# Fitting a minibinder to phosphopantetheine adenylyltransferase

This site asks a binder to cover exposed hydrocarbon while also satisfying a neighbouring polar region, where acidic and basic side chains lie close together. The target is phosphopantetheine adenylyltransferase from Lactobacillaceae, an enzyme of coenzyme A biosynthesis. All structures and outcomes here come from computational prediction and scoring of the interface, not from measurement.

Target sequence: MDKIAVFPGSFDPLTNGHLDIIKRAIDIFDKLIVTVAINTNKNALFSLEERVQIIQDVINYEKLSNVQVMSTDQLTVDFMKTHHANYIVRGIRNENDYLYERDIANINSALADNKIESVFLLAKSQNEKLSSSMLKEIIRFKGDISQFVPKVVLDRIDNK

Starting minibinder, 63 residues: MSFAEYILDKASKLVKFYKDQGLEAKFAQIEYDEEEGKPYIIIRLKVNGKIKYLRFYVDEVNL

Predicted starting complex, target first:
């Protein structure tokens, strides 16, 4: 039986922290679905379609296999049933992430009749402070984000 | 009260609030908004056969 995992998030934009998690997850699972949620955030840096295309371009540039990107308006658990995925992958950057994600995973597992396994990958030390919201703040002050995002993402941000 | 109990209490109050208005409602999922660093509750409503999802940050539920 194939081990199919989802990696849900807003990815606005995809960061080097997200890419690191993707690269590590595709070595663990038979297939990874990077799942971009349809979000109503009016302050989004990129549209849903742009976020999906950016992630696809990163996947292509990095020559990653066994990974796809999809958008969805479904609940994560329903999307997982539709795609026969039994694993959720999340990155843990700090103690706060851990405490929230642990309890959330237990609640969601119970709501899904304990048919879902949450897998947590610890962020590497260089990515512990990295978030899309931090990047948006640096961009707002016209700072240099080149060390925090893949080149494909950087090119898209520079061309906005 | 543990964080899990706190979430479940808030979720049950939200479900009751919509059920008291005559709507079909249930606690569907909890998610972590890593950008905001806080969790939100997802309530599923069914209105005239159509499903709608409402999202509430846990710390903003005042029922």
């Amino acid at each position: 039986m194939d081990k199919i995992a989802v990696f849900p998030g807003s990815f606005d934009p995809l960061t080097n922290g997200h890419l690191d998690i993707i690269k590590r997850a595709i070595d663990i699972f038979d297939k990874l679905i990077v799942t971009v949620a349809i979000n109503t955030n009016k302050n989004a840096l990129f549209s849903l379609e742009e976020r999906v295309q950016i992630i696809q371009d990163v996947i292509n540039y990095e020559k990653l296999s066994n990974v796809q990107v999809m958008s969805t308006d479904q609940l994560t658990v329903d999307f997982m049933k539709t795609h026969h995925a039994n694993y959720i992958v999340r990155g843990i950057r700090n103690e706060n992430d851990y405490l929230y994600e642990r309890d959330i995973a237990n609640i969601n597992s119970a709501l899904a009749d304990n048919k879902i396994e949450s897998v947590f990958l610890l962020a590497k030390s260089q990515n512990e402070k990295l978030s899309s919201s931090m990047l948006k703040e640096i961009i707002r002050f016209k700072g240099d984000i080149s060390q925090f995002v893949p080149k494909v993402v950087l090119d898209r941000i520079d061309n906005k | 009260m543990s964080f899990a109990e706190y979430i479940l209490d808030k979720a049950s109050k939200l479900v009751k609030f919509y059920k008291d208005q005559g709507l079909e409602a249930k606690f569907a999922q909890i998610e972590y908004d890593e950008e905001e660093g806080k969790p939100y509750i997802i309530i599923r409503l069914k209105v005239n056969g159509k499903i709608k999802y409402l999202r509430f940050y846990v710390d903003e539920v005042n029922l």

Each variant is compared with the parent sequence, meaning the best design up to that point. Mutations are always in the binder.

## The strands and the target's helical face

The first mutation is I30Q, in strand 1. Binder Ile30 rests against target Ile104 and Ile107, and its backbone hydrogen-bonds to target Asn108. The result is a large predicted loss. No reliable pose emerges, so there are no new contacts to inspect, but a polar amide is probably a poor neighbour for these isoleucines.

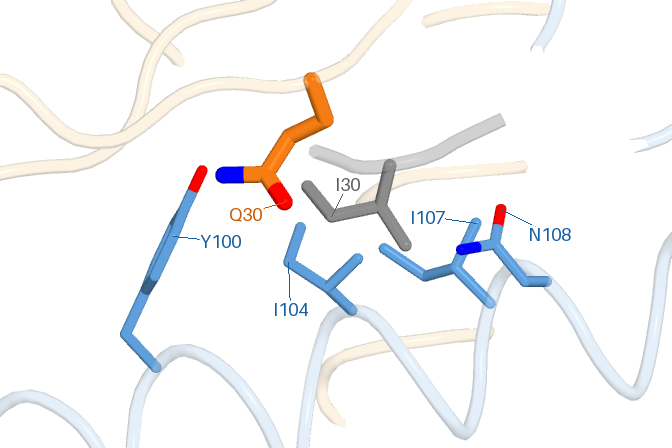
I30Q near target Ile104, Ile107 and Asn108, with the old side chain gray, the new one orange and target residues blue. Only one of the repeated predictions is pictured each time, with dashes for its possible hydrogen bonds; the discussion ignores those that don't recur across predictions.

Y53D replaces a strand 3 tyrosine that lies against target Leu75. The variant scores about level with the parent sequence and is not kept. Aspartate still touches that leucine, while binder Arg44 gains contact with it and a salt bridge to target Asp78. The aromatic ring appears dispensable.

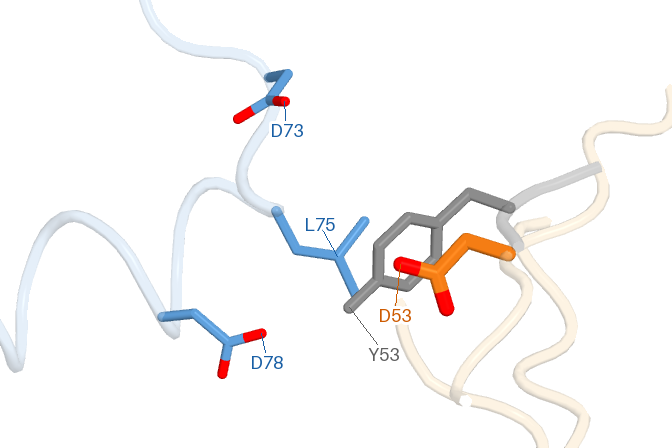
Y53D beside target Asp73, Leu75 and Asp78.

F3L, F27L, E35D and I42Y come together. Binder Phe3 in helix 1 touches target Tyr100 and Asp103, Phe27 in strand 1 covers target Ile107 and Leu111, and Ile42 in strand 2 meets target Leu75. The binder's loop residue Glu35 contacts target Ser132 and Ser133 and pairs with target Lys136.

This variant is predicted to bind worse. Binder Leu27 leaves its hydrophobic patch and Asp35 lacks the salt bridge, although Tyr42 finds the backbone of target Ile38 and Thr40. The shorter side chains may lack reach, but no single mutation can be blamed.

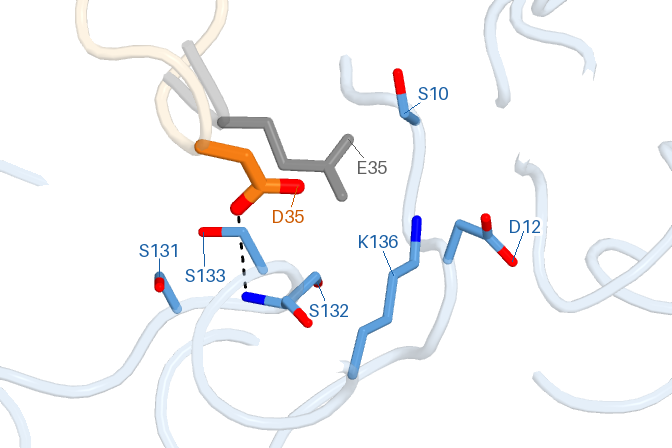
E35D with target Ser132, Ser133 and Lys136.

The next variant combines F3Y, A4Y, E34K and I42T. Binder Phe3 and Ile42 have the contacts just described, Ala4 in helix 1 only grazes target Asp103 and Ile107, and the loop's Glu34 hydrogen-bonds to target His18 and Arg93. It scores below the parent sequence.

Binder Tyr4 reaches target Asn106 and Ile107, and Lys34 pairs with target Asp97 while approaching the positive target Arg90 and Arg93. Binder Tyr3 loses target Asp103, and Thr42 scarcely reaches target Leu75. Lost packing or repulsion could outweigh the additions.

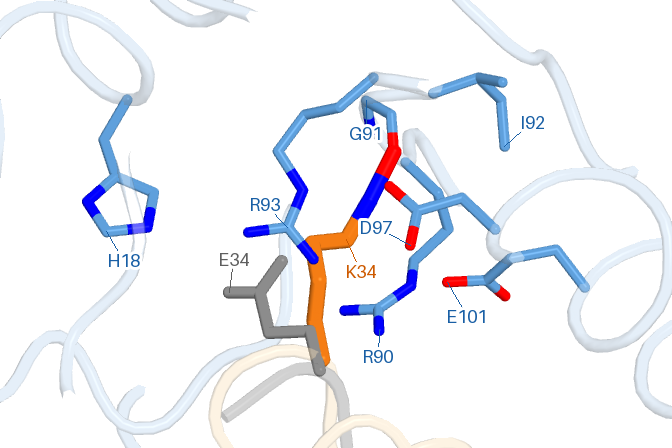
E34K among target His18, Arg90, Arg93 and Asp97.

Y32N alters a strand 1 tyrosine nestled among target Asp97, Tyr100, Glu101 and Ile104, with hydrogen bonds to target Asp97 and Arg90. Predicted binding is essentially unchanged, and tyrosine stays. Asparagine still touches target Ile104 and bonds to target Glu101, while binder Glu34 pairs with target Arg90. These contacts may compensate, which suggests that a well-connected residue can still be replaceable.

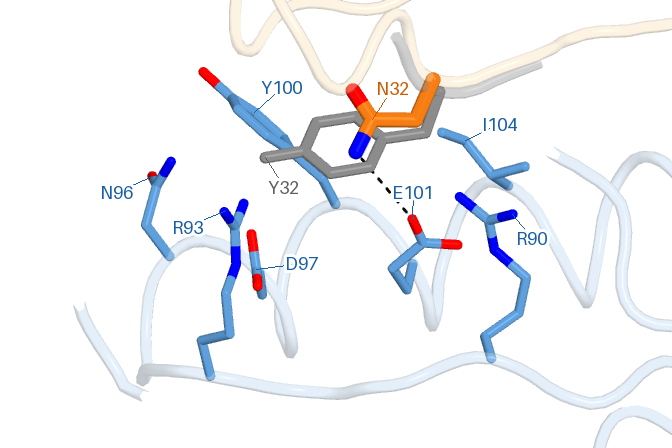
Y32N with target Asp97, Tyr100, Glu101 and Ile104.

F3L, Y18F, I30V and Y53N change the binder residues facing target Tyr100 and Asp103, the isoleucine pair and Leu75, plus Tyr18 in helix 1, which has no lasting target contact. Neither a gain nor a loss is predicted, and the parent sequence stands. Binder Leu3, Val30 and Asn53 keep their predecessors' partners, so smaller side chains seem tolerated in this combination.

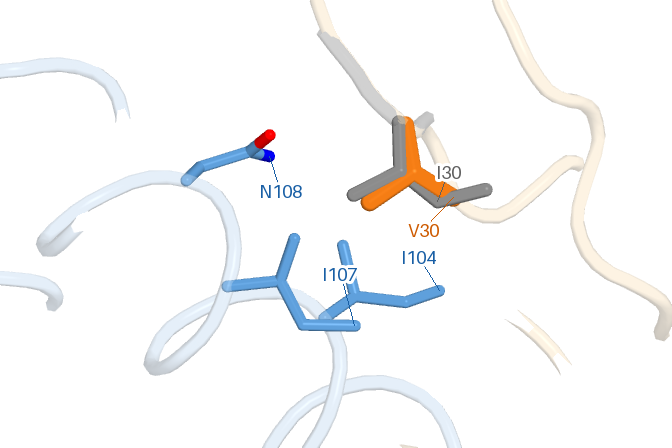
I30V against target Ile104, Ile107 and Asn108.

Another combination is F3L, A4Y, I30A and R44K. Binder Phe3 and Ile30 lie on the target helix spanning Tyr100 to Asn108, Ala4 skims it, and Arg44 in strand 2 has no steady partner. This brings a predicted gain, and the variant becomes the parent sequence.

Binder Tyr4 spreads across target Asp103, Asn106 and Ile107, and binder Leu8 also reaches that isoleucine. Binder Ala30 retains target Ile104 and the backbone bond to Asn108. A smaller residue 30 may let helix 1 settle against the target, though the mutations are not tested separately.

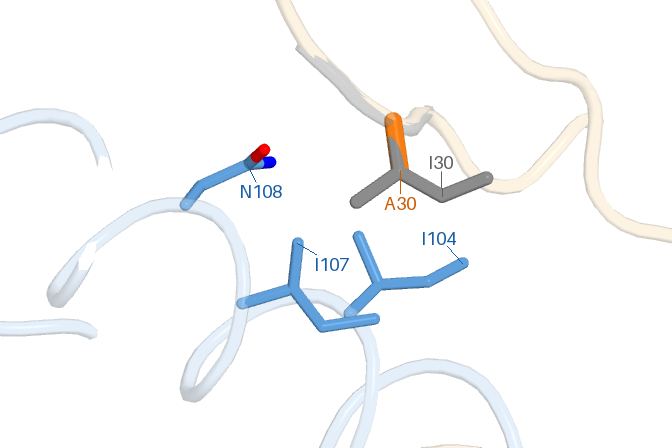
I30A facing target Ile104, Ile107 and Asn108.

## The binder loop and the polar pocket

E35Q removes the charge from binder Glu35, which now hydrogen-bonds to the backbone of target Ser132 and Ser133 and to the latter's side chain. The variant is predicted to bind worse. Glutamine stays beside both serines and bonds to target Lys136, but loses the side-chain bonds to their backbone. A carboxylate probably suits those backbone NH groups better.

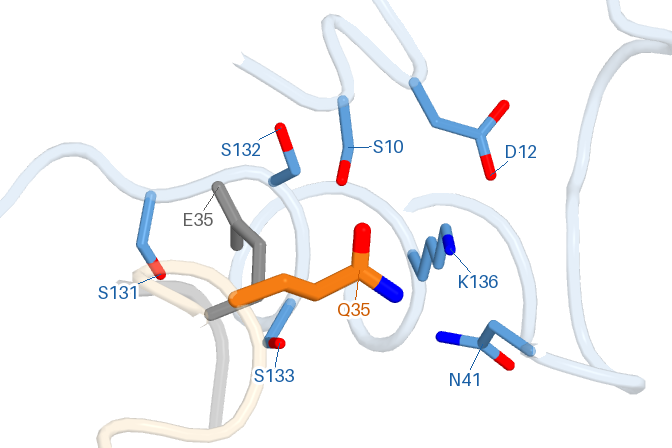
E35Q near target Ser132, Ser133 and Lys136.

E36D shortens a loop glutamate that makes no persistent target contact. It scores above the parent sequence and is carried forward. Binder Asp36 hydrogen-bonds to target Asn43, and the pose shifts: binder Ala28 meets target Leu75, Asp33 bonds to target Ser10, and Glu34 pairs with target Arg93, while helix 1 gives up some packing. The benefit may come from this rearrangement as much as from the aspartate's own bond.

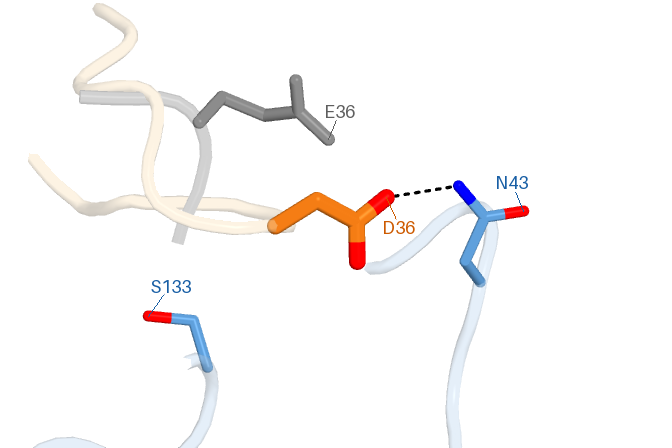
E36D near target Asn43 and Ser133, with the old binder laid onto the new pose.

D33E, E34K, E35D and N48D follow. Binder Asp33, at the end of strand 1, bonds to target Ser10, and Glu34 pairs with target Arg93. Binder Glu35 now only brushes target Asn41 to Asn43, and Asn48, in another loop, has no regular partner. The variant is predicted to bind better and becomes the parent sequence.

Binder Glu33 engages both the backbone and side chain of target Ser10. Binder Lys34 bridges to target Asp97 and Glu101 despite the nearby arginines, Asp35 bonds to target Asp12 and His18, and Asp48 stays unengaged. E34K and E35D each appear in earlier losing combinations, so their value may depend on neighbours and pose.

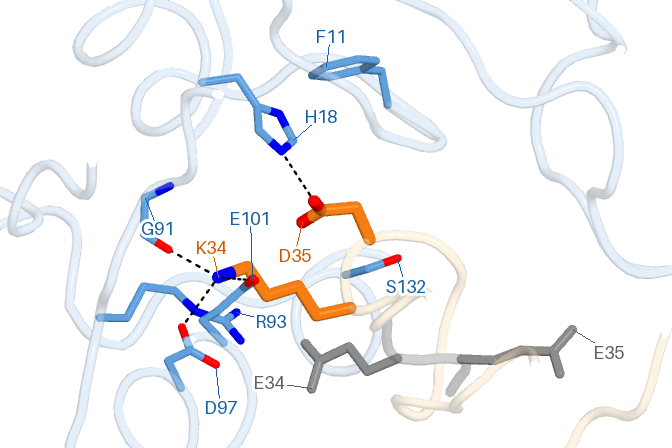
E34K and E35D with target His18, Arg93, Asp97 and Glu101.

Y4K, E33D, K34E and D36E replace the tyrosine on the target helix and restore three starting residues. Binder Glu33 and Lys34 have the partners just described, while Asp36 now contacts target Ser10, Asn41 and Lys136. The variant scores far below the parent sequence.

The pose moves, binder residues 33 and 36 disengage, Glu34 lacks the lysine's salt bridges, and Lys4 misses target Asn106. Disruption of the loop's polar network is a likely contributor.

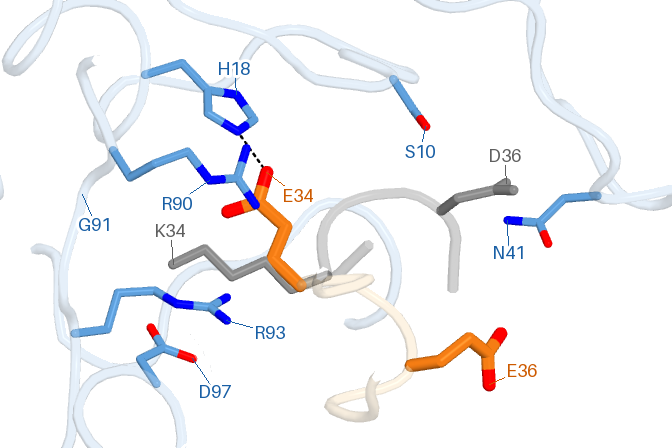
K34E and D36E near target Ser10, His18, Asn41, Arg93 and Asp97.

L3I, K34R, G37S and R55T are made together. Binder Leu3 touches target Tyr100, Lys34 pairs with the target acids, and the backbone of loop residue Gly37 bonds to target Ser132 and Ser133. Binder Arg55 in strand 3 has no stable contact. A predicted loss follows.

Binder Ile3 and Arg34 preserve their contacts, but Ser37 loses the backbone bonds. Glycine may permit a loop shape that serine disfavors, although the other mutations could also matter.

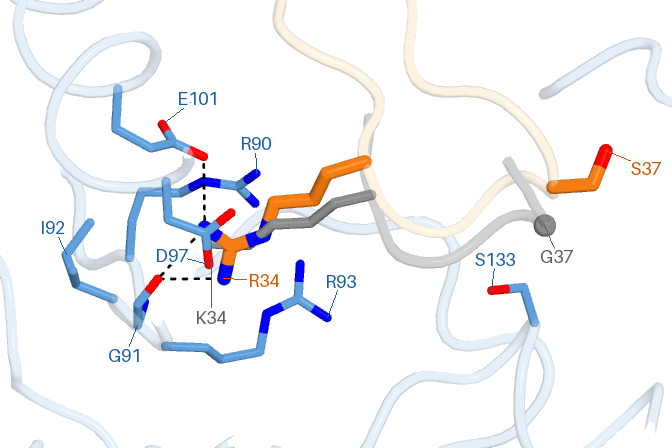
K34R and G37S with target Asp97, Glu101 and Ser133.

## The patch around target Ile107

A30L enlarges binder Ala30, whose steady contact is now just its backbone bond to target Asn108. The variant is predicted to bind worse. Leucine does reach target Ile104 and Ile107, but binder Tyr4 loses its bond to target Asp103 and its contact with Asn106, and binder Tyr32 loses its bond to target Asp97. In this pose, extra bulk seems to unsettle the neighbours.

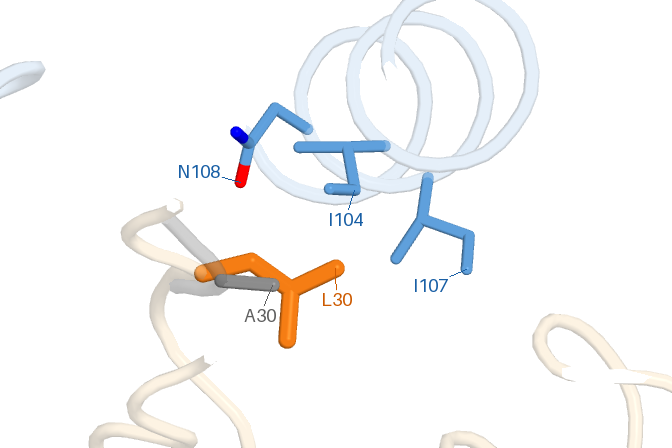
A30L against target Ile104, Ile107 and Asn108.

Next come L3F, F27L, K34R and K46N. Binder Leu3 meets target Tyr100, Phe27 covers target Ile107 and Leu111, and Lys34 pairs with the target acids. Binder Lys46 in strand 2 lies along target Leu75 and bridges to target Asp78. This set scores below the parent sequence.

Binder Phe3 adds target Asp103 and Arg34 keeps the salt bridges, but Leu27 loses target Ile107 and Asn46 disengages. Either lapse could contribute.

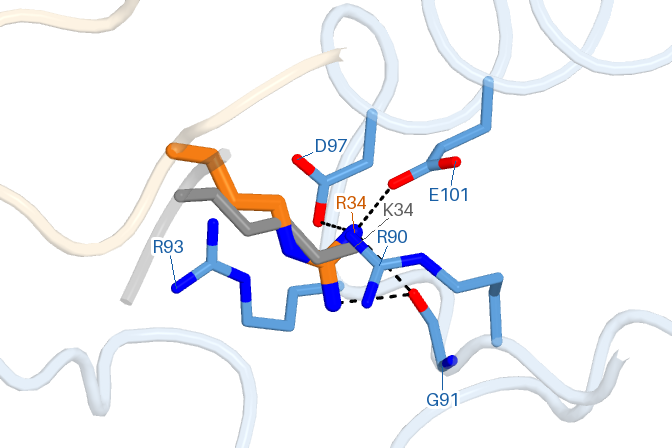
K34R among target Arg90, Arg93, Asp97 and Glu101.

## Where strand 1 meets the loop

K34E alone reverses the charge of binder Lys34, which pairs with target Asp97 and Glu101 and bonds to the backbone of target Gly91. The outcome is a predicted loss. Glutamate pairs with target Arg93 instead, while binder Glu33 and Asp35 lose their bonds to the backbone of target Ser10 and Asp12. Lysine apparently helps position this version of the loop.

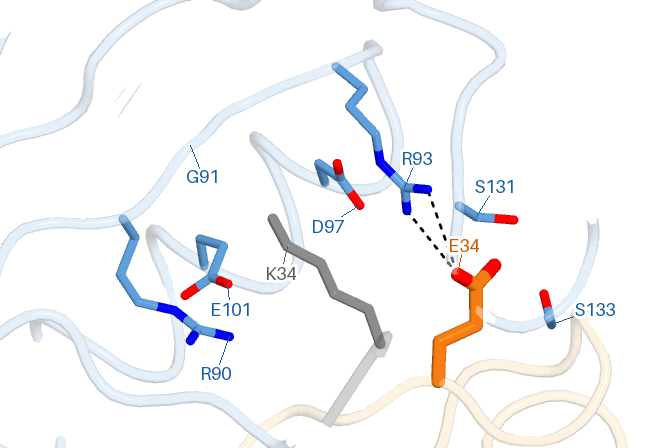
K34E beside target Gly91, Arg93, Asp97 and Glu101.

E33A removes the binder carboxylate that hydrogen-bonds to target Ser10. The variant is predicted to bind worse. Alanine finds no lasting partner, and binder Lys34 loses its bond to target Gly91, suggesting that the glutamate also steadies its neighbour.

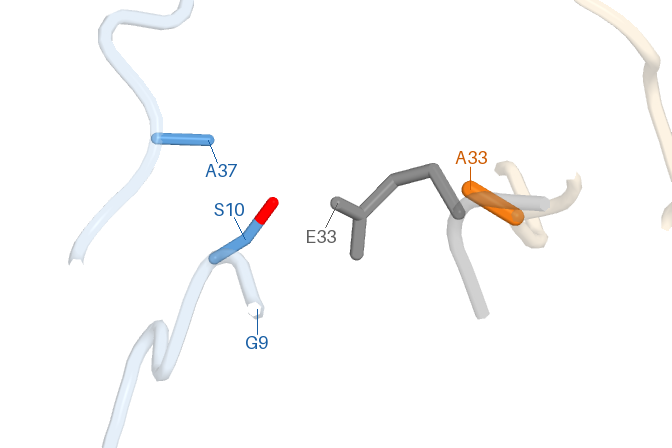
E33A near target Gly9, Ser10 and Ala37.

## The interface as a whole

The best design carries F3L, A4Y, I30A, D33E, E34K, E35D, E36D, R44K and N48D. It is predicted to bind far better than the starting design, and its interface is modelled with confidence.

Final sequence: MSLYEYILDKASKLVKFYKDQGLEAKFAQAEYEKDDGKPYIIIKLKVDGKIKYLRFYVDEVNL

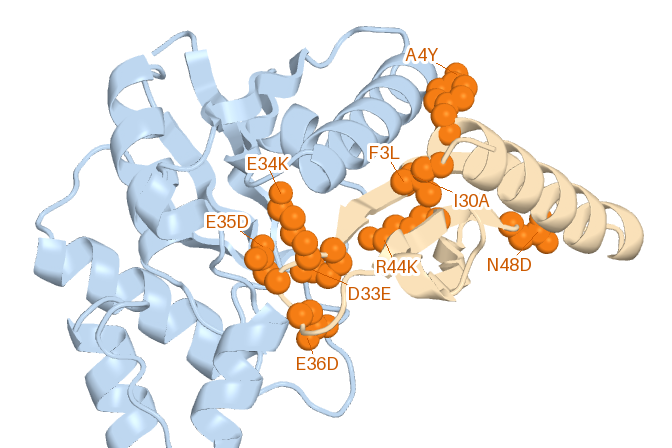
The final complex, with the target pale blue, the binder pale orange and side chains that differ from the start as orange spheres.

On the target's helical face, the predictions favor hydrophobic cover from binder Leu3, Tyr4, Ile7 and Phe27 over target Tyr100, Ile107 and Leu111. Binder position 30 does best small and nonpolar: leucine scores below alanine, and glutamine far below isoleucine. Binder Gln29 and Lys46 help cover target Leu75 while adding polar bonds. Binder positions 32 and 53 tolerate smaller polar residues, at least in the starting design.

In the polar pocket, the predictions favor a particular pattern of charge and length: binder Glu33 to reach target Ser10, Lys34 facing target Asp97 and Glu101, an acid at 35 and the short Asp36. They also lean toward keeping binder Phe27, Gly37 and Lys46, though that evidence comes only from combined mutations. They disfavor stripping or reversing the charges at binder positions 33 to 35, and gaining local contacts at the expense of the surrounding hydrogen bonds.